# Mutating a minibinder against a DUF4145 domain

The target is a DUF4145 domain-containing protein from Pseudomonadota.

Target sequence: MDGLTFTSELIKALAWPAATIILASLLRKPIVGLVPLMRKLKYKELELEFSQEVLALKAEASPVLDSPQKEKLSTTPSKALDLVSLSTRAAIMEAWIDVETAAVEVASSFWNQSPNETMRNLPNLGEYLHQCKVIDDKQLSIYKKLQHLRNKAAHAEELNLSEEDAMSYVTMAFNLARHIKSN

Starting binder sequence: ELRYRAYRLLLRARRRAYRRGDLRALQAFVFLLEAYYKFFEYEDDDGEEGRIFLRRFYRVFEYFFGGQ

Folding the sequences together gives this model.
Amino acid sequence: MDGLTFTSELIKALAWPAATIILASLLRKPIVGLVPLMRKLKYKELELEFSQEVLALKAEASPVLDSPQKEKLSTTPSKALDLVSLSTRAAIMEAWIDVETAAVEVASSFWNQSPNETMRNLPNLGEYLHQCKVIDDKQLSIYKKLQHLRNKAAHAEELNLSEEDAMSYVTMAFNLARHIKSN
Amino acid sequence: ELRYRAYRLLLRARRRAYRRGDLRALQAFVFLLEAYYKFFEYEDDDGEEGRIFLRRFYRVFEYFFGGQ
């Protein structure tokens, strides 16, 4: 028996375990790659649902919030429109700040209370503005739907919300906030 | 109460980020914005977790926007 035969048998004995480890490693990669694809499909469904809700809200809000004086008014697009290209989710949440700030300021002034006290009741602030006749029934519905969409955007960390939907949201929020402030 | 204090810092961060206009300032504002709404989504939290959050929130604000 020579050393070449012994060495050959040793290599053969180790080749199968090594090949098995290599194959398992290679097969693991394709399986791990499937997880992102499955997640992407689920997020796509959620993105479409969000888009459909924005479109429906836009149709509802158009006759209530739009005004003829708005043409060429895009010269003062909120900074939230500039944010859209950076993060559509952030643009939506930032635009809601304007609505919330206006609502808090108006409600605080009406009841002569601090903004801190007003902010303790944020969930009901829309109804409060309605009771004070700052907003009507249609505007209250829009307020609630904008708030709902903002909550969805806040939880949509991995969703790729369209820029068109974000811009529509920002425009609607800006117009509602301006209306609230005019009181 | 801690929600209102964080809210005031968030508004200051927005103002300063828009004044600077650079990408890093806007990204810092986005980070604070997301953290704020994730933490205070439903209710104010005046307990220990709210105080810890506000301390961290303020430190991030000072790092990016300290000095105006």
């Amino acid at each position: 028996m020579d050393g070449l035969t012994f060495t050959s048998e040793l290599i053969k004995a180790l080749a199968w375990p090594a090949a098995t480890i290599i194959l398992a490693s290679l097969l693991r990669k394709p399986i791990v790659g499937l997880v992102p694809l499955m997640r992407k499909l689920k997020y796509k469904e959620l993105e479409l649902e969000f888009s459909q809700e924005v479109l429906a809200l836009k149709a509802e809000a158009s006759p209530v919030l739009d005004s003829p004086q708005k043409e060429k008014l895009s010269t003062t697009p909120s900074k939230a429109l500039d944010l859209v290209s950076l993060s559509t989710r952030a643009a939506i949440m930032e635009a809601w700040i304007d609505v919330e700030t206006a609502a808090v300021e108006v409600a605080s002034s009406f009841w002569n209370q601090s903004p801190n006290e007003t902010m303790r009741n944020l969930p009901n602030l829309g109804e409060y503005l309605h009771q004070c006749k700052v907003i009507d029934d249609k505007q209250l519905s829009i307020y609630k739907k904008l708030q709902h969409l903002r909550n969805k955007a806040a939880h949509a960390e991995e969703l790729n919300l369209s820029e068109e939907d974000a811009m529509s949201y920002v425009t609607m929020a800006f117009n509602l906030a301006r209306h609230i402030k005019s009181n | 109460e801690l929600r209102y204090r964080a809210y005031r810092l968030l508004l200051r961060a927005r103002r300063r980020a828009y004044r600077r206009g650079d990408l890093r300032a806007l990204q810092a504002f986005v980070f604070l914005l997301e953290a704020y709404y994730k933490f205070f989504e439903y209710e104010d939290d005046d307990g220990e977790e709210g105080r810890i959050f506000l301390r961290r929130f303020y430190r991030v604000f000072e790092y990016f926007f300290g000095g105006q």

All structures and binding outcomes here come from computation, not from measurement.

## Trial 1: R14S

Binder R14, in helix 1, packs against target E94 and forms salt bridges with E94 and D98. R14S sharply lowers predicted affinity relative to the starting design. The variant has no reliable pose, probably because short, neutral serine cannot span the two carboxylates.

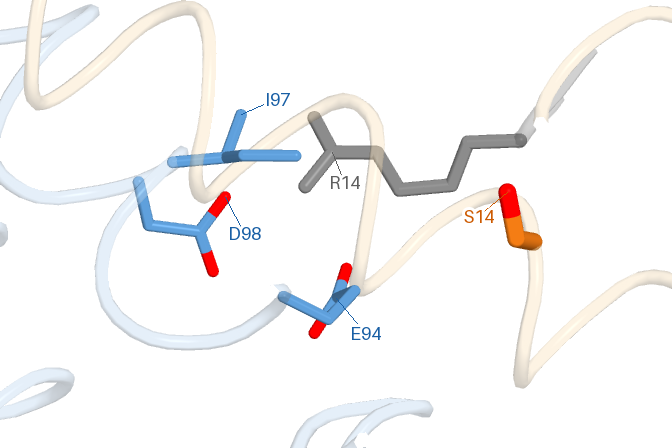
R14S, overlaid on the earlier pose near target E94, I97 and D98, with the old side chain gray, the new one orange and target residues blue. Throughout, dashed lines are the polar contacts of just the one model drawn; only those that persist from model to model count as bonds in the text.

## Trial 2: R3I, R14K, L23I and Y36E

Binder R3 contacts target L122, R14 bridges the acidic pair, L23 rests on L86, and Y36 grazes M119. The combination is predicted to be strongly affinity-lowering, and its placement is uncertain. Lysine keeps the charge but lacks arginine's forked tip, which may matter, though four mutations share the blame.

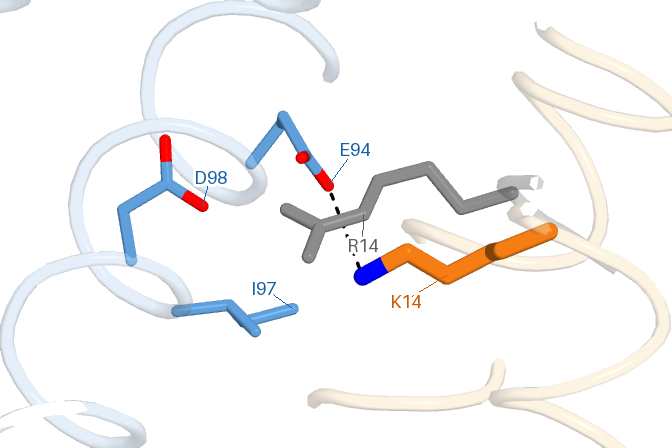
R14K beside target E94, I97 and D98.

## Trial 3: Q27R and V30I

In binder helix 2, Q27 touches target L86 and V30 touches A90. Predicted affinity barely departs from the running best, still the starting design. R27 finds no lasting partner, while the larger I30 reaches L83 as well as A90. A loss and a gain may cancel, and neither mutation is kept.

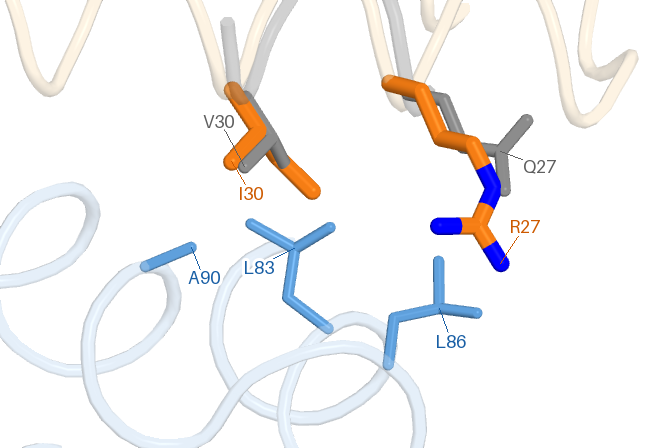
V30I and Q27R near target L83, L86 and A90.

## Trial 4: Y18F and F29Y

Binder Y18 lies against target K79 and hydrogen-bonds to E94, which F29 also contacts. Carrying both mutations, the binder forms a stronger predicted interaction and becomes the running best.

In effect, a hydroxyl moves between helices. Y29 now hydrogen-bonds to E94, while F18 packs against K79 and L83, so the pair plausibly adds nonpolar contact while keeping E94 satisfied. Elsewhere, binder Y42 gains a hydrogen bond to target N151, and binder D46 loses its salt bridge to R120.

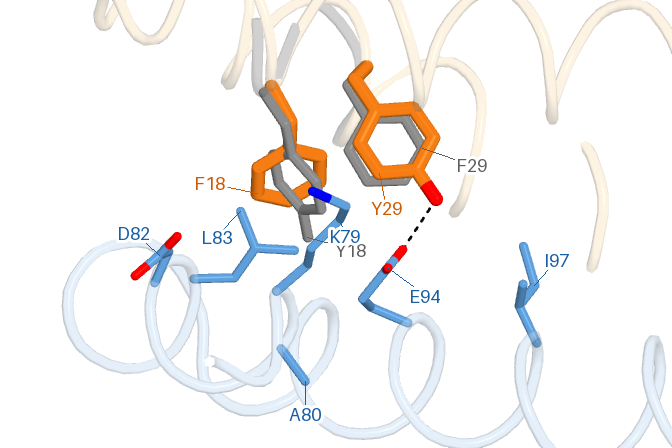
Y18F and F29Y near target K79, L83 and E94.

## Trial 5: R14A and Q27M

Binder R14 still pairs with target E94 and D98, and Q27 contacts L86. Versus the running best, this variant is probably a much weaker binder. No dependable pose emerges. The missing arginine is the likelier cause, given trial 1, although Q27M is not tested alone.

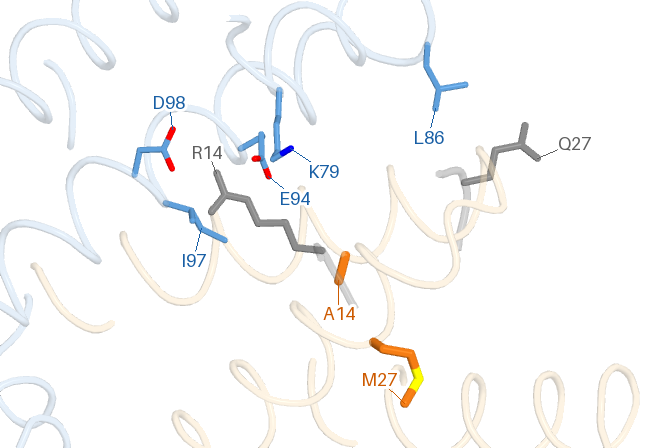
R14A and Q27M, overlaid on the earlier pose near target L86, E94 and D98.

## Trial 6: L33W

Binder L33, in helix 2, sits against target M93 and E94. With L33W, computed affinity falls far below the running best. The model cannot place the variant confidently, which suggests that an indole ring is too bulky to fit against this target helix.

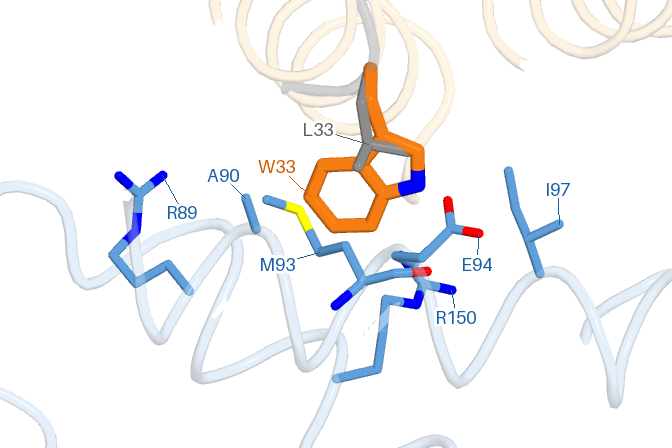
L33W, overlaid on the earlier pose near target A90, M93, E94 and I97.

## Trial 7: R3N and E34W

Binder R3 hydrogen-bonds to the backbone of target M119 and lies along M119 and L122. Binder E34 forms a salt bridge with R89 and touches M93. The pair is predicted to be strongly affinity-lowering, leaving no trustworthy pose. Asparagine's shorter reach, tryptophan's lack of charge, or both could be responsible.

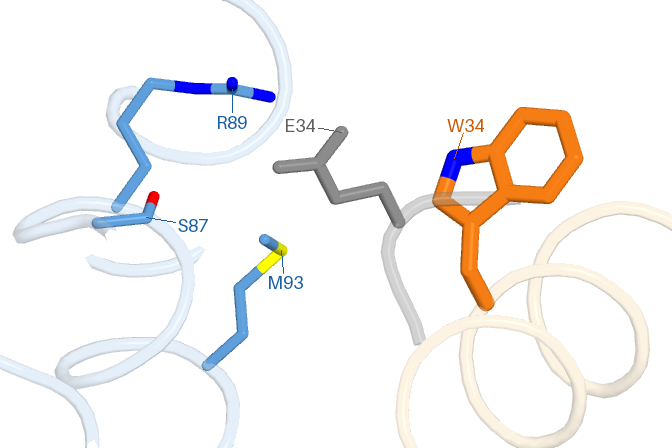
E34W, overlaid on the earlier pose near target S87, R89 and M93.

## Trial 8: L33Y and Y42L

Binder L33 contacts target M93 and E94, while Y42, in a loop, hydrogen-bonds to N151. The prediction is a decline from the running best, with an uncertain pose. A ring at position 33 may again crowd the interface, but leucine also cannot make Y42's hydrogen bond.

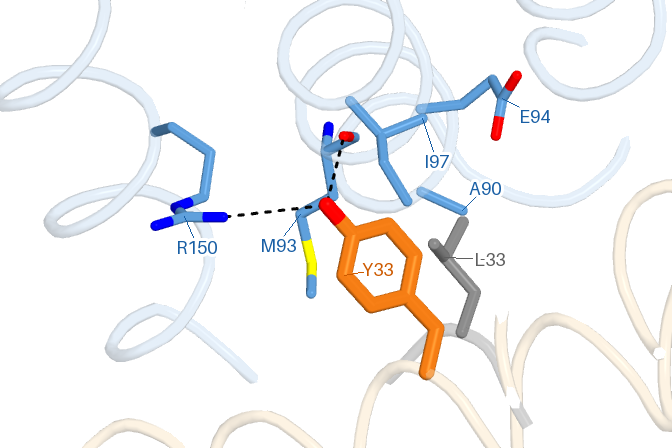
L33Y near target M93, E94 and I97.

## Trial 9: Y29F and L33I

Binder Y29 hydrogen-bonds to target E94, and L33 packs against M93 and E94. With these mutations, the modelled interaction is far weaker than that of the running best, and no convincing pose remains. Neither position 18 nor 29 now offers E94 a hydroxyl, a plausible cause that cannot be separated here from L33I.

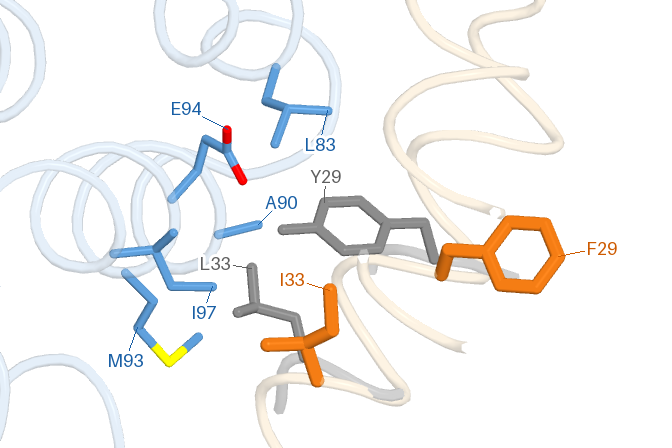
L33I and Y29F, overlaid on the earlier pose near target L83, M93 and E94.

## Trial 10: Y7R

Binder Y7, in helix 1, hydrogen-bonds to target T101 and leans on M119. The Y7R variant is probably about as good a binder as the running best. R7 keeps both contacts and adds a salt bridge to E100, but binder L10 loses touch with I97, perhaps offsetting the gain. Y7 stays.

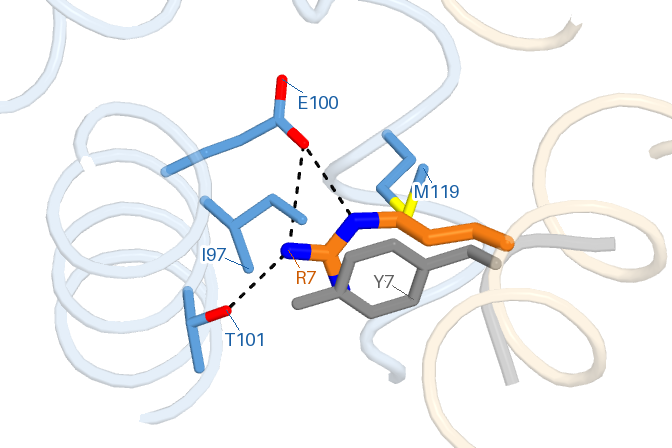
Y7R among target I97, E100, T101 and M119.

## Trial 11: E1W, R3S, R14W and Y37I

Binder E1 brushes target N116, R3 contacts M119 and L122, and R14 bridges E94 and D98. Binder Y37 packs against M93, W96 and R150 and hydrogen-bonds to E100. Predicted affinity drops steeply, and the pose is unreliable. Losing R14 might suffice, so little can be learned about the other positions.

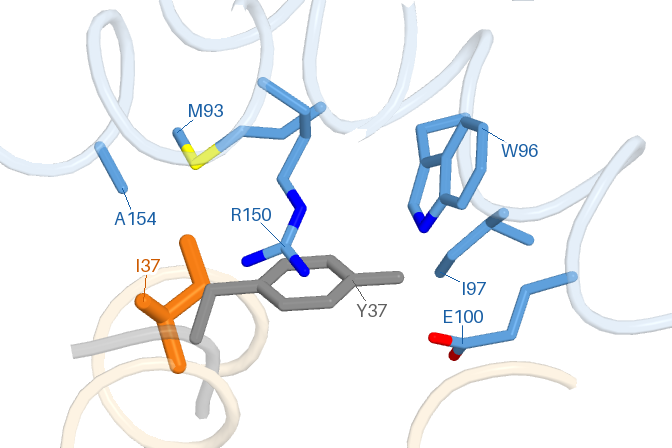
Y37I, overlaid on the earlier pose near target M93, W96, E100 and R150.

## Trial 12: E41D

Binder E41, in the loop after helix 2, touches and hydrogen-bonds to target H155. E41D is predicted to be affinity-enhancing and becomes the running best.

D41 retains the H155 contacts and adds a salt bridge to R150, suggesting that the shorter side chain positions its charge better. The pose also shifts, bringing binder Y42 against H155 and K38 near the like-charged R89. Binder L10 leaves I97, and Y37 and Y42 lose their hydrogen bonds to E100 and N151.

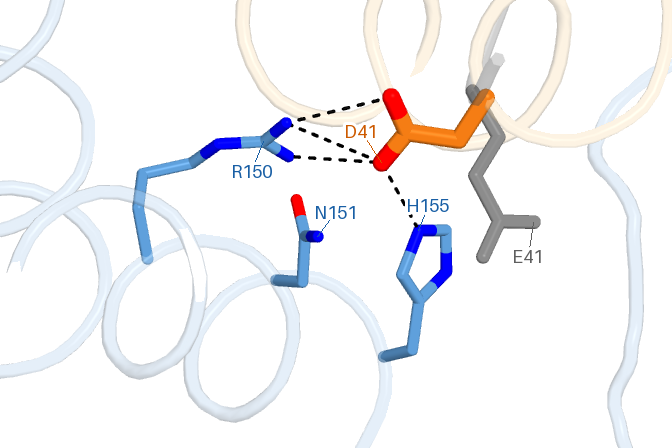
E41D near target R150, N151 and H155, with the old binder overlaid on the new pose.

## Trial 13: Q27R, Y36R, E43W and R59I

Binder Q27 contacts target L86, Y36 skims E100 and M119, E43 has no stable partner, and R59 grazes P30. The predicted result is a large decline from the running best.

R36 forms a salt bridge with E100, but R27, W43 and I59 make little or no contact. The pose shifts and gains hydrogen bonds, yet binder R14 stops packing against E94 and I97, R3 leaves L122, and D41 approaches the like-charged E100. These costs may outweigh the new bonds.

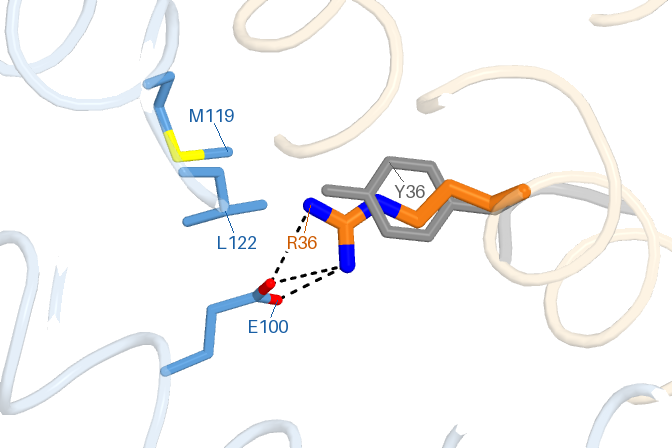
Y36R near target E100, M119 and L122, with the old binder overlaid on the new pose.

## Trial 14: E1S, Y7R, V30I and L33I

Binder E1 lightly touches target N116, Y7 contacts T101 and M119, V30 meets A90, and L33 rests on M93, E94 and I97. Carrying all four mutations, the binder forms a stronger predicted interaction and becomes the running best.

S1 hydrogen-bonds to N116. R7 keeps tyrosine's contacts, adding a salt bridge to E100 and a hydrogen bond to the I97 backbone. I30 spreads across L83, L86, S87 and A90, while I33 retains M93 and E94. Binder L10 regains I97, and K38 moves away from R89.

No single mutation can take the credit. Y7R and V30I appeared earlier without a predicted gain, so context may matter. Isoleucine can evidently fit at position 33, which points toward Y29F as the problem in trial 9.

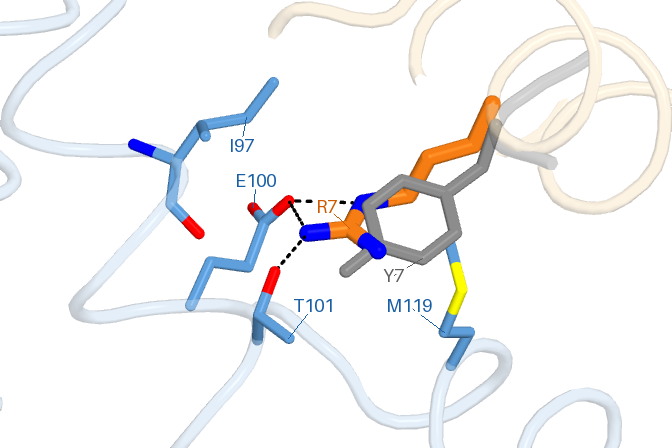
Y7R beside target I97, E100, T101 and M119.

## Trial 15: I30V and Y37K

Binder I30 covers target L83, L86, S87 and A90. Binder Y37 packs against M93, W96, I97 and R150 and hydrogen-bonds to E100. Versus the running best, this variant is probably the weaker binder.

V30 reaches only L86 and A90. K37 touches M93 and A154 and pairs with E157, giving up tyrosine's other partners. The new salt bridge apparently cannot repay the packing lost across both positions, and neither mutation is kept.

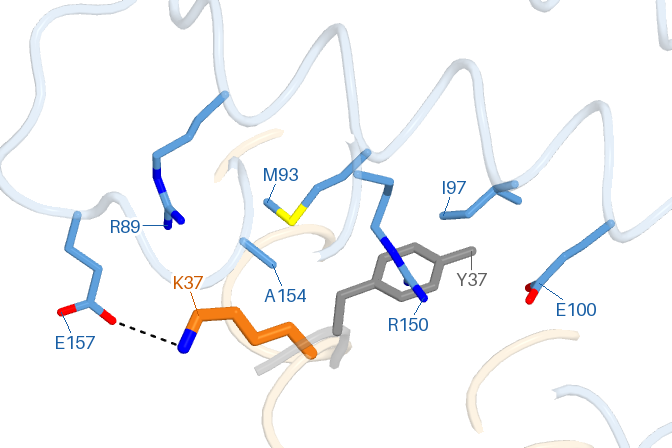
Y37K near target M93, I97, E100, R150 and E157.

## The resulting design

The best design overall comes from trial 14 and carries E1S, Y7R, Y18F, F29Y, V30I, L33I and E41D. Its modelled interface is confident, and it is predicted to bind far better than the starting design.

Final binder sequence: SLRYRARRLLLRARRRAFRRGDLRALQAYIFLIEAYYKFFDYEDDDGEEGRIFLRRFYRVFEYFFGGQ

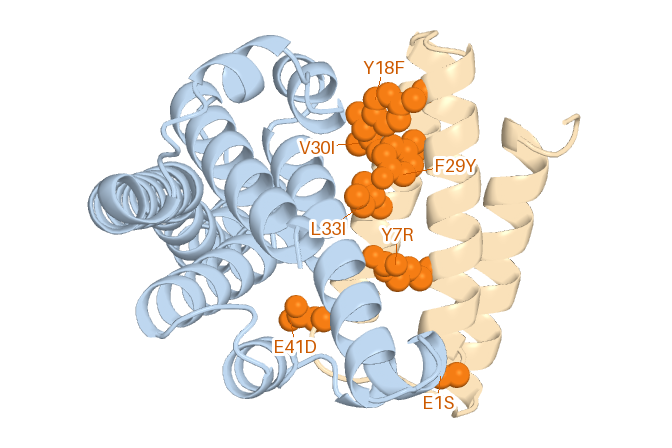
The final complex, with the target pale blue, the binder pale orange and side chains that differ from the start as orange spheres.

## What this target wants

The predictions favor arginine at binder position 14, facing target E94 and D98, with Y29 supplying a hydroxyl to E94. Around these, they favor nonpolar packing: F18 and I30 on the L83 patch, leucine or isoleucine at 33 against M93, and Y37 across M93, W96 and I97.

Toward the edges, the predictions favor aspartate at 41 for target R150 and H155. The best design also pairs E34 with R89, K38 with E157 and R7 with E100, while S1, R3 and Y4 hold the target stretch from P115 to L122. Support for these individual contacts is less direct.

The predictions argue against replacing R14, placing aromatic rings at 33, leaving E94 without a tyrosine partner, or trading broad packing for an extra salt bridge.